Target, a GNAT family acetyltransferase from Staphylococcus: MLETDRLLIVKPSFQYTQELFEIHSNISSTLYTPAGKHNTINDTKLMIEYWLADWNNFGYGYFLFLDKASNELIGSGGIKNIHLDQSKVLNLYYRLHPESTGYGYAYEAMQSIIEWIYSIVSKDLTMLIRTDKHNHKSIKLAEKLGFINDKKYDGYIAKDDIFYFRDR

Starting minibinder: MDEILEKLLEKYKKGFKSGEAYQSLLKFVKEAREYGINYSDEEVVEIASEEYGITEDEIWLDLANFP

All structures and effects on binding here are computed predictions, not measurements.

## Variant 1

Is E20D+A64G+N65Q+F66S predicted to bind more strongly than the starting design, our first incumbent?

Result: No, about equally, so the incumbent stays. In the binder's tail, Gln65 gives up hydrogen bonds to target Trp51 and Tyr62 but makes new ones to Arg130. Gly64's backbone bonds to target Tyr62 and Asn91, while Ser66 loses phenylalanine's contacts. Gains and losses may cancel.

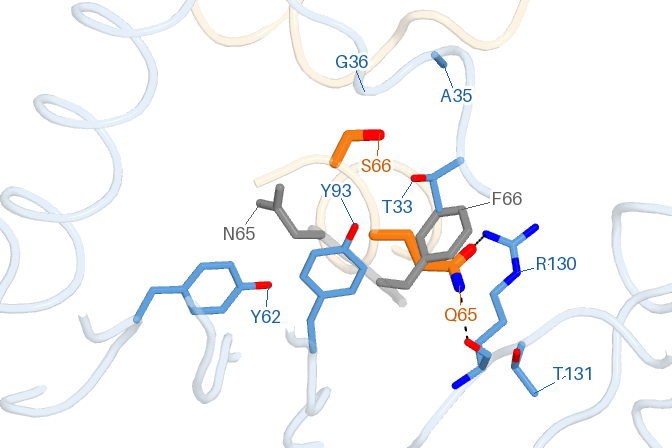
N65Q and F66S near target Tyr62, Tyr93 and Arg130, with old side chains gray, new ones orange and target residues blue. Only one of the repeated predictions is pictured each time, with dashes for its possible hydrogen bonds; some don't hold up in repeat predictions, and the text doesn't count them.

## Variant 2

True or false: D41Y+D57K changes predicted binding very little.

Result: False; it deteriorates sharply, and no reliable pose emerges. In the incumbent, helix 3's Asp41 bonds to target Tyr50 and pairs with Lys80, while helix 4's Asp57 bonds to target Tyr156 and the Asp85 backbone. Losing either carboxylate could be responsible.

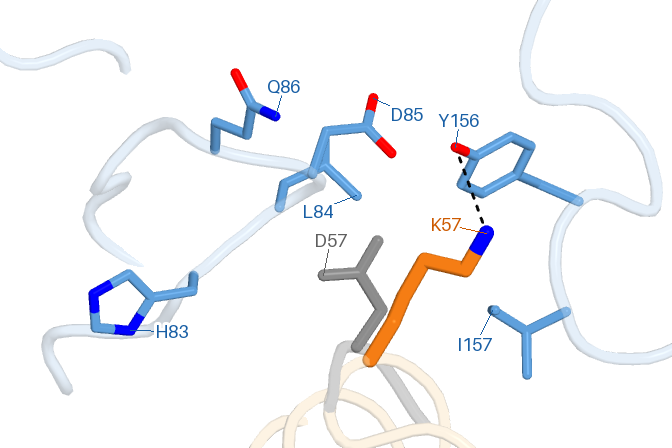
D57K beside target Leu84, Asp85 and Tyr156.

## Variant 3

Is G19F+Q23H+D57Y+N65M neutral for predicted binding?

Result: No, it is highly detrimental, leaving the binder's placement uncertain. Asp57 is again replaced, and methionine cannot reproduce Asn65's side-chain hydrogen bond to target Trp51. Both are plausible costs, though neither is isolated.

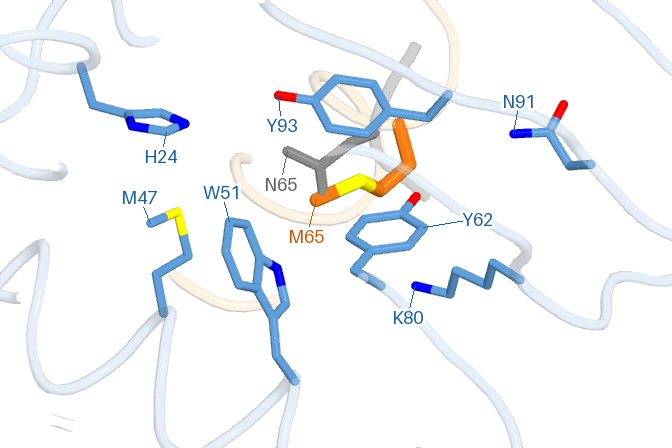
N65M among target Trp51, Tyr62 and Tyr93.

## Variant 4

Would you expect E10R+A21P+Q23L+F66S to destabilise the complex?

Result: No, the complex is likely stabilised, and this variant becomes the incumbent. On helix 2, Pro21 adds packing against target Ala35, and Leu23 rests on Asp43 as glutamine did. Ser66 sheds the aromatic packing but keeps the backbone bond to target Arg95; Arg10 makes no lasting contact. Proline suits the start of a helix and may help, but the credit cannot be divided.

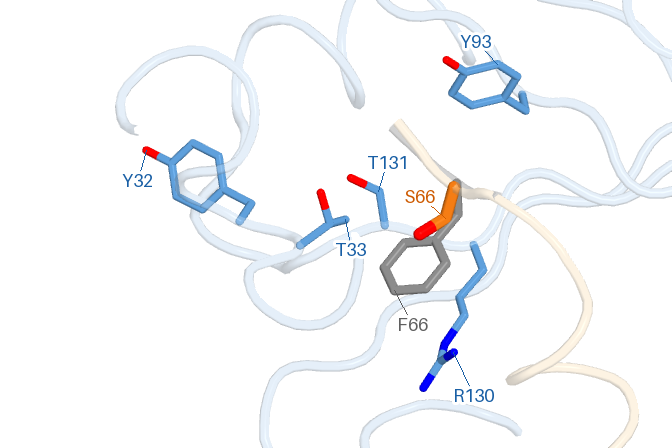
F66S near target Thr33, Tyr93 and Arg130.

## Variant 5

Would G19A+L23I+E42L+N65I be a gain or a loss for binding?

Result: A predicted loss. Ile65 still lies against target Tyr62 and Tyr93, but packs on Trp51 where asparagine formed a hydrogen bond, suggesting that polarity matters here. Ile23 adds contact with target His38, while binder positions 19 and 42 remain peripheral.

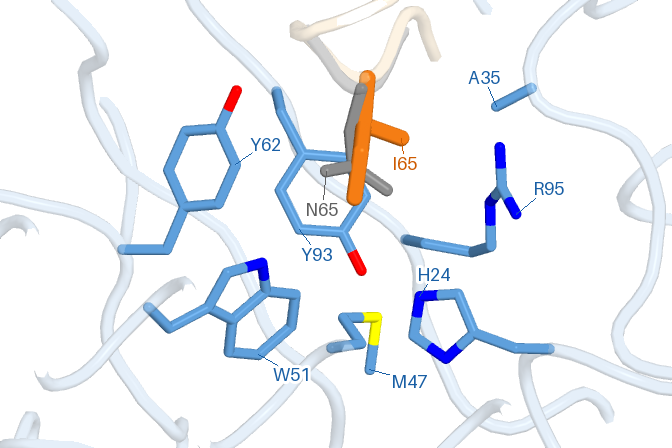
N65I beside target Trp51, Tyr62 and Tyr93.

## Variant 6

Does L23V+E42A+D57Q+L63E enhance binding in the model?

Result: No, it greatly reduces binding, and the pose cannot be trusted. Gln57 is longer than aspartate and uncharged, so it may fit poorly by target Asp85 and Tyr156. The other mutations could also contribute.

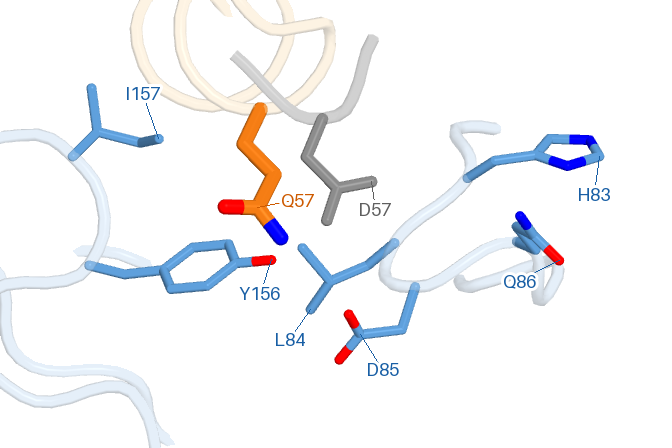
D57Q near target Asp85 and Tyr156, with the variant laid onto the incumbent's pose.

## Variant 7

Is D57E+L63M predicted to be a stronger binder than the incumbent?

Result: No, much weaker. Glu57 remains near target Asp85's like charge, yet loses the hydrogen bonds to that residue's backbone and to Tyr156, along with packing on Leu84. Met63, like leucine, only grazes the target. This points to aspartate's short reach mattering, beyond its charge.

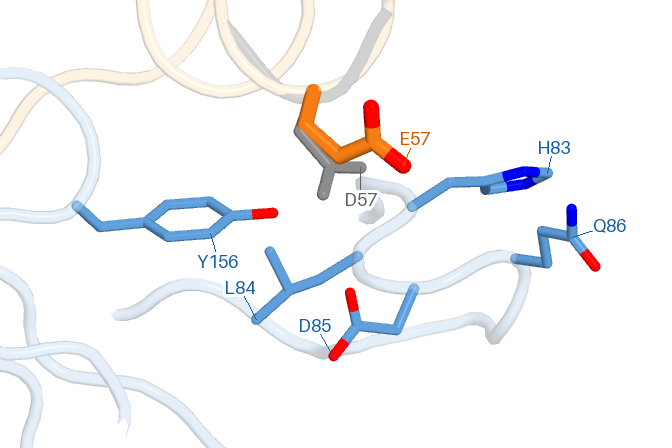
D57E beside target Leu84, Asp85 and Tyr156.

## Variant 8

True or false: E42D+S66I leaves predicted binding nearly unchanged.

Result: False; it deteriorates. Ile66 restores packing on target Thr33 and Arg130, and Asp42 stays marginal. However, binder Tyr22 loses its packing on target Met47 and Tyr50, and Asn65 its backbone bond to Tyr62. Bulk at position 66 may unsettle other contacts.

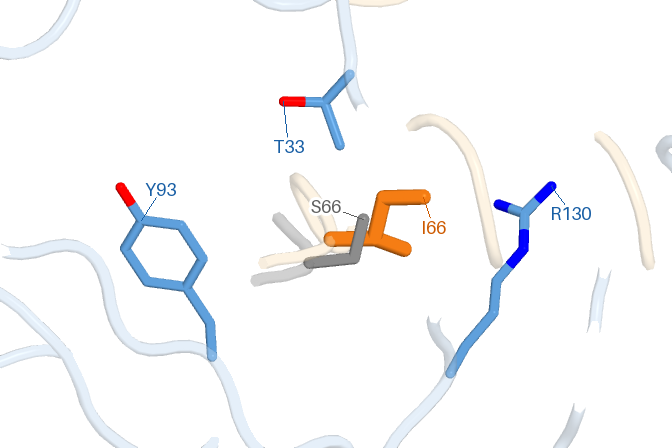
S66I near target Thr33, Tyr93 and Arg130.

## Variant 9

Is Y22H+A64L a neutral change for binding?

Result: No, it is predicted to be very detrimental. The smaller, more polar His22 loses tyrosine's hold on target Met47 and Tyr50. Leu64 reaches target Ile82, but neighbouring Asn65 and Ser66 lose backbone bonds to target Tyr62 and Arg95, perhaps through crowding.

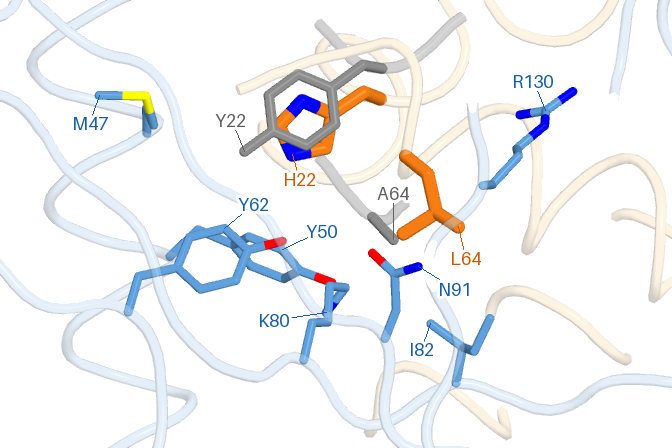
A64L and Y22H with target Met47, Tyr50, Ile82 and Asn91.

## Variant 10

Would you expect Y22F+L26I+D41E+E42A to destabilise the complex?

Result: Yes, it is likely destabilised. Phe22 and Ile26 preserve packing on the target helix bearing Tyr50, and Glu41 keeps aspartate's partners. Binder Glu20 loses a hydrogen bond to target Asn39, but the contacts offer little further explanation.

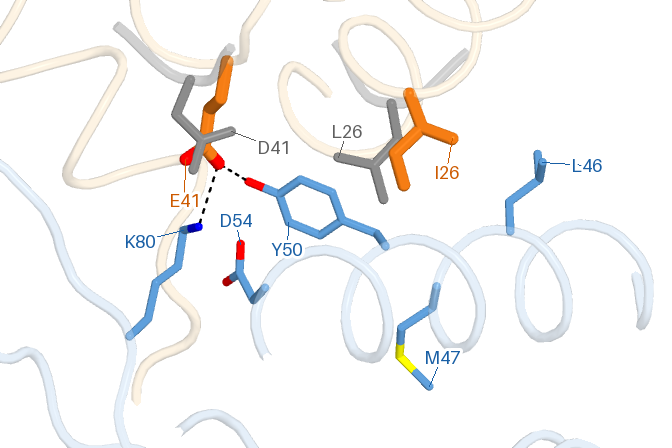
D41E and L26I near target Leu46, Tyr50 and Lys80.

## Variant 11

Would P21R+K30E+D41T+L63R be a gain or a loss?

Result: A large predicted loss, with a shifted pose. Glu30 reverses the charge that paired with target Glu49, Thr41 abandons Tyr50 and Lys80, and Arg21 leaves Ala35. Arg63 finds target Asp132 and Asp161, but these salt bridges apparently cannot compensate.

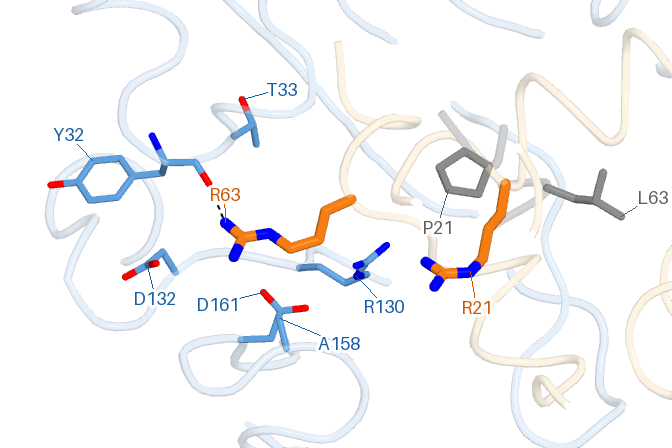
L63R and P21R with target Tyr32, Asp132 and Asp161, the old binder laid onto the new pose.

## Variant 12

Does R33I+E42N enhance predicted binding?

Result: No, it reduces binding. Both binder positions lie at the interface's edge, and the contacts hardly explain the drop. Ile33 removes a positive charge near target Glu49, which might cost some attraction.

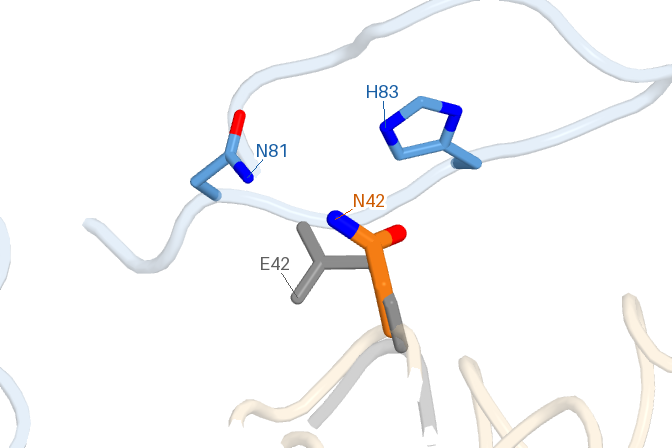
E42N near target Asn81 and His83.

## Variant 13

Is P21V+L26M+D41L+E58R expected to bind more strongly than the incumbent?

Result: No, far more weakly. Nonpolar Leu41 can neither hydrogen-bond to target Tyr50 nor pair with Lys80, and Val21 loses contact with Ala35. Met26 and Arg58 keep their predecessors' packing, so positions 41 and 21 are the likelier causes.

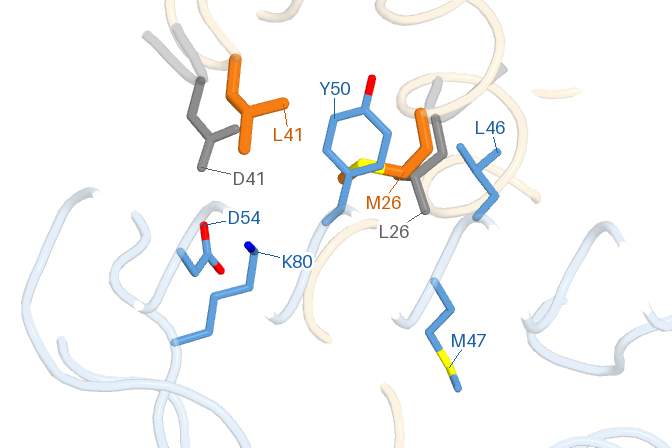
L26M and D41L beside target Leu46, Tyr50 and Lys80.

## Variant 14

True or false: L61W+N65I has little effect on predicted binding.

Result: False; binding deteriorates markedly. Trp61 keeps leucine's contacts with target Arg130, Ile157 and Phe163 and extends to Ile82 and Leu128. Ile65, however, loses the hydrogen bonds to target Trp51, Tyr62 and Asn91. The large ring may displace the tail, compounding the loss of asparagine.

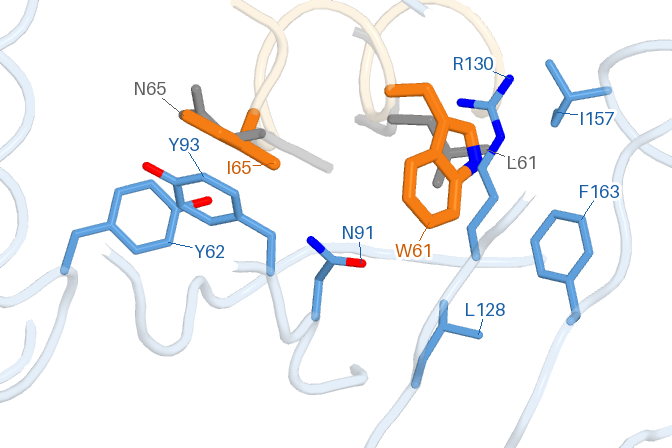
L61W and N65I among target Tyr62, Tyr93, Arg130 and Phe163.

## Variant 15

Is Y22F+K30R+N38V+A64G neutral in the model?

Result: No, it is detrimental. Arg30 keeps the salt bridge to target Glu49 but leaves Leu46. Gly64 gains backbone bonds while binder Asn65 loses its hold on target Tyr62. Phe22 packs as before, and Val38 makes no lasting contact. No single cause stands out.

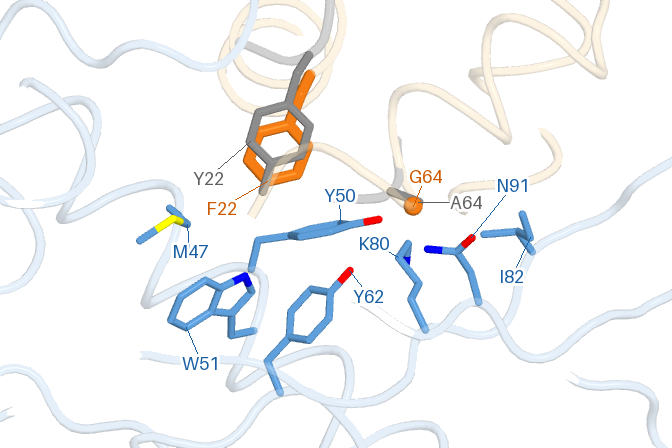
A64G and Y22F with target Met47, Tyr50, Tyr62 and Asn91.

## Variant 16

Would you expect L61V+P67A to destabilise the complex?

Result: Yes, stability likely falls. Val61 no longer reaches target Phe163, and terminal Ala67 loses proline's packing on Ile129 and Ser138. Both gain backbone hydrogen bonds, which seem not to repay the lost nonpolar contact.

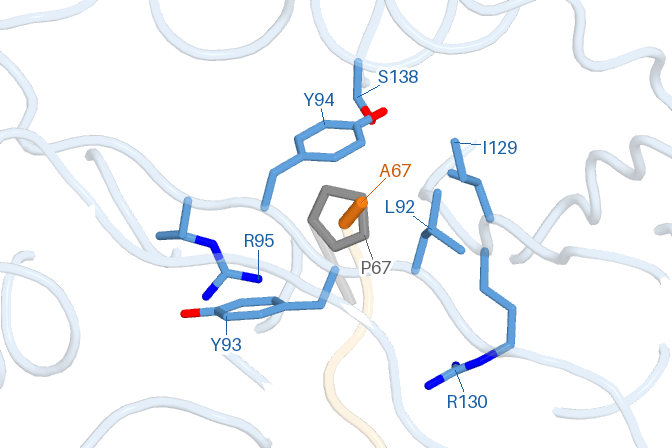
P67A beside target Tyr94, Ile129 and Ser138.

## Variant 17

Would E20N+V29M be a gain or a loss?

Result: A predicted gain, making this the incumbent. In the loop before helix 2, Asn20 trades glutamate's bond to target Asn39 for bonds to the Ala35 and Lys37 backbone, which its amide suits. Met29 reaches target Tyr50, where valine made no lasting contact, and binder Arg33 now pairs with target Glu49. Either mutation, or both, could account for the gain.

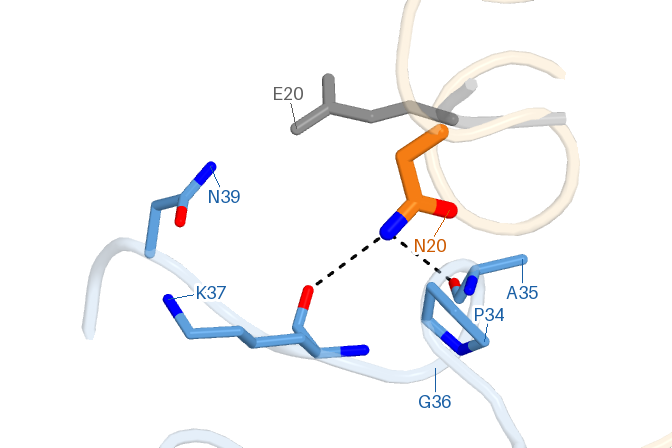
E20N beside target Ala35, Lys37 and Asn39.

## Variant 18

Does K30R+E58F+L63D+A64R enhance predicted binding?

Result: No, it reduces binding severely, and the binder shifts. Asp63 leaves target Tyr50 for Arg95, and Arg64 leaves Asn91 for Asp132 and Asp161. Arg30 and Phe58 retain their partners, but binder Pro21 and Tyr22 lose packing. The new charges may favor a poorer arrangement.

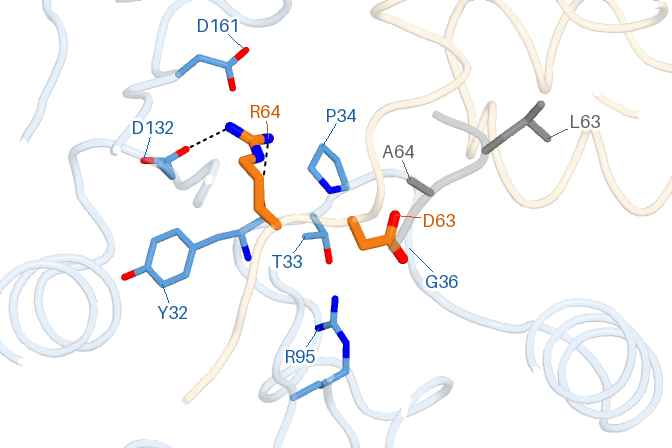
A64R and L63D with target Arg95, Asp132 and Asp161, the old binder laid onto the new pose.

## Variant 19

Is N20I+L23S+A64Y+P67D predicted to be a stronger binder than the incumbent?

Result: No, much weaker. Ile20 forfeits the bonds to the target backbone, Ser23 loses packing on target His38 and Asp43, and Asp67 only skims proline's site. Tyr64 bonds to target Tyr50 and Lys80, but binder Asn65 loses its bond to Trp51. Losses at both ends of the interface probably add up.

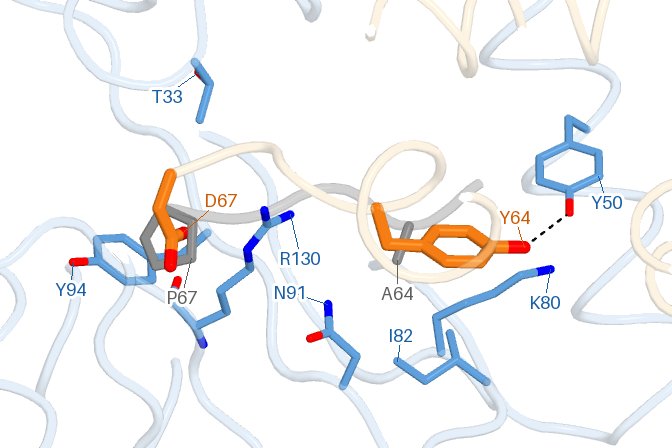
P67D and A64Y with target Tyr50, Lys80 and Tyr94.

## What this target wants

The best design is variant 17, which carries E10R+E20N+A21P+Q23L+V29M+F66S and is predicted to bind far better than the start: MDEILEKLLRKYKKGFKSGNPYLSLLKFMKEAREYGINYSDEEVVEIASEEYGITEDEIWLDLANSP

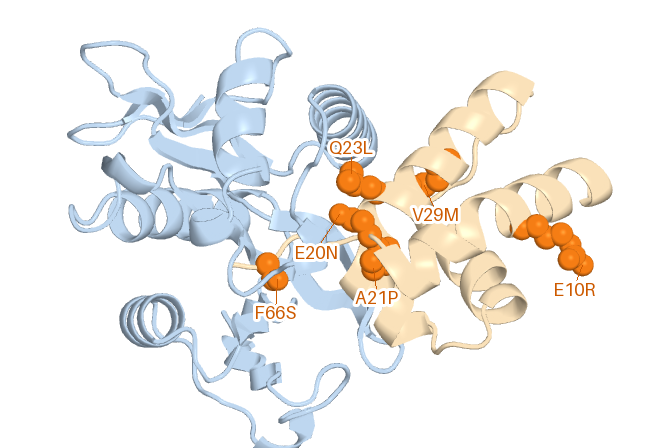
The final complex, with the target pale blue, the binder pale orange and side chains that differ from the start as orange spheres.

The predictions favor a largely nonpolar helix 2 face, with binder Tyr22, Leu26 and Met29 against target Leu46, Met47 and Tyr50. Asn20 and Pro21 engage the target around Ala35, Leu23 covers His38 and Asp43, and positive charges at binder positions 27, 30 and 33 complement target Asp43 and Glu49.

They also favor short carboxylates at binder positions 41, for target Tyr50 and Lys80, and 57, for Tyr156 and the Asp85 backbone. Every variant replacing either fares worse, although each carries other mutations. Leucine appears the right size at 61, and the tail does best with small Ala64 and Ser66, hydrogen-bonding Asn65 and a terminal proline against target Tyr94 and Ile129.

The modelled results argue against bulk at 61 or 64, nonpolar residues at 41 or 65, and charges at 63 or 64. Extra contacts seem worth little when they disturb those already holding the binder in place.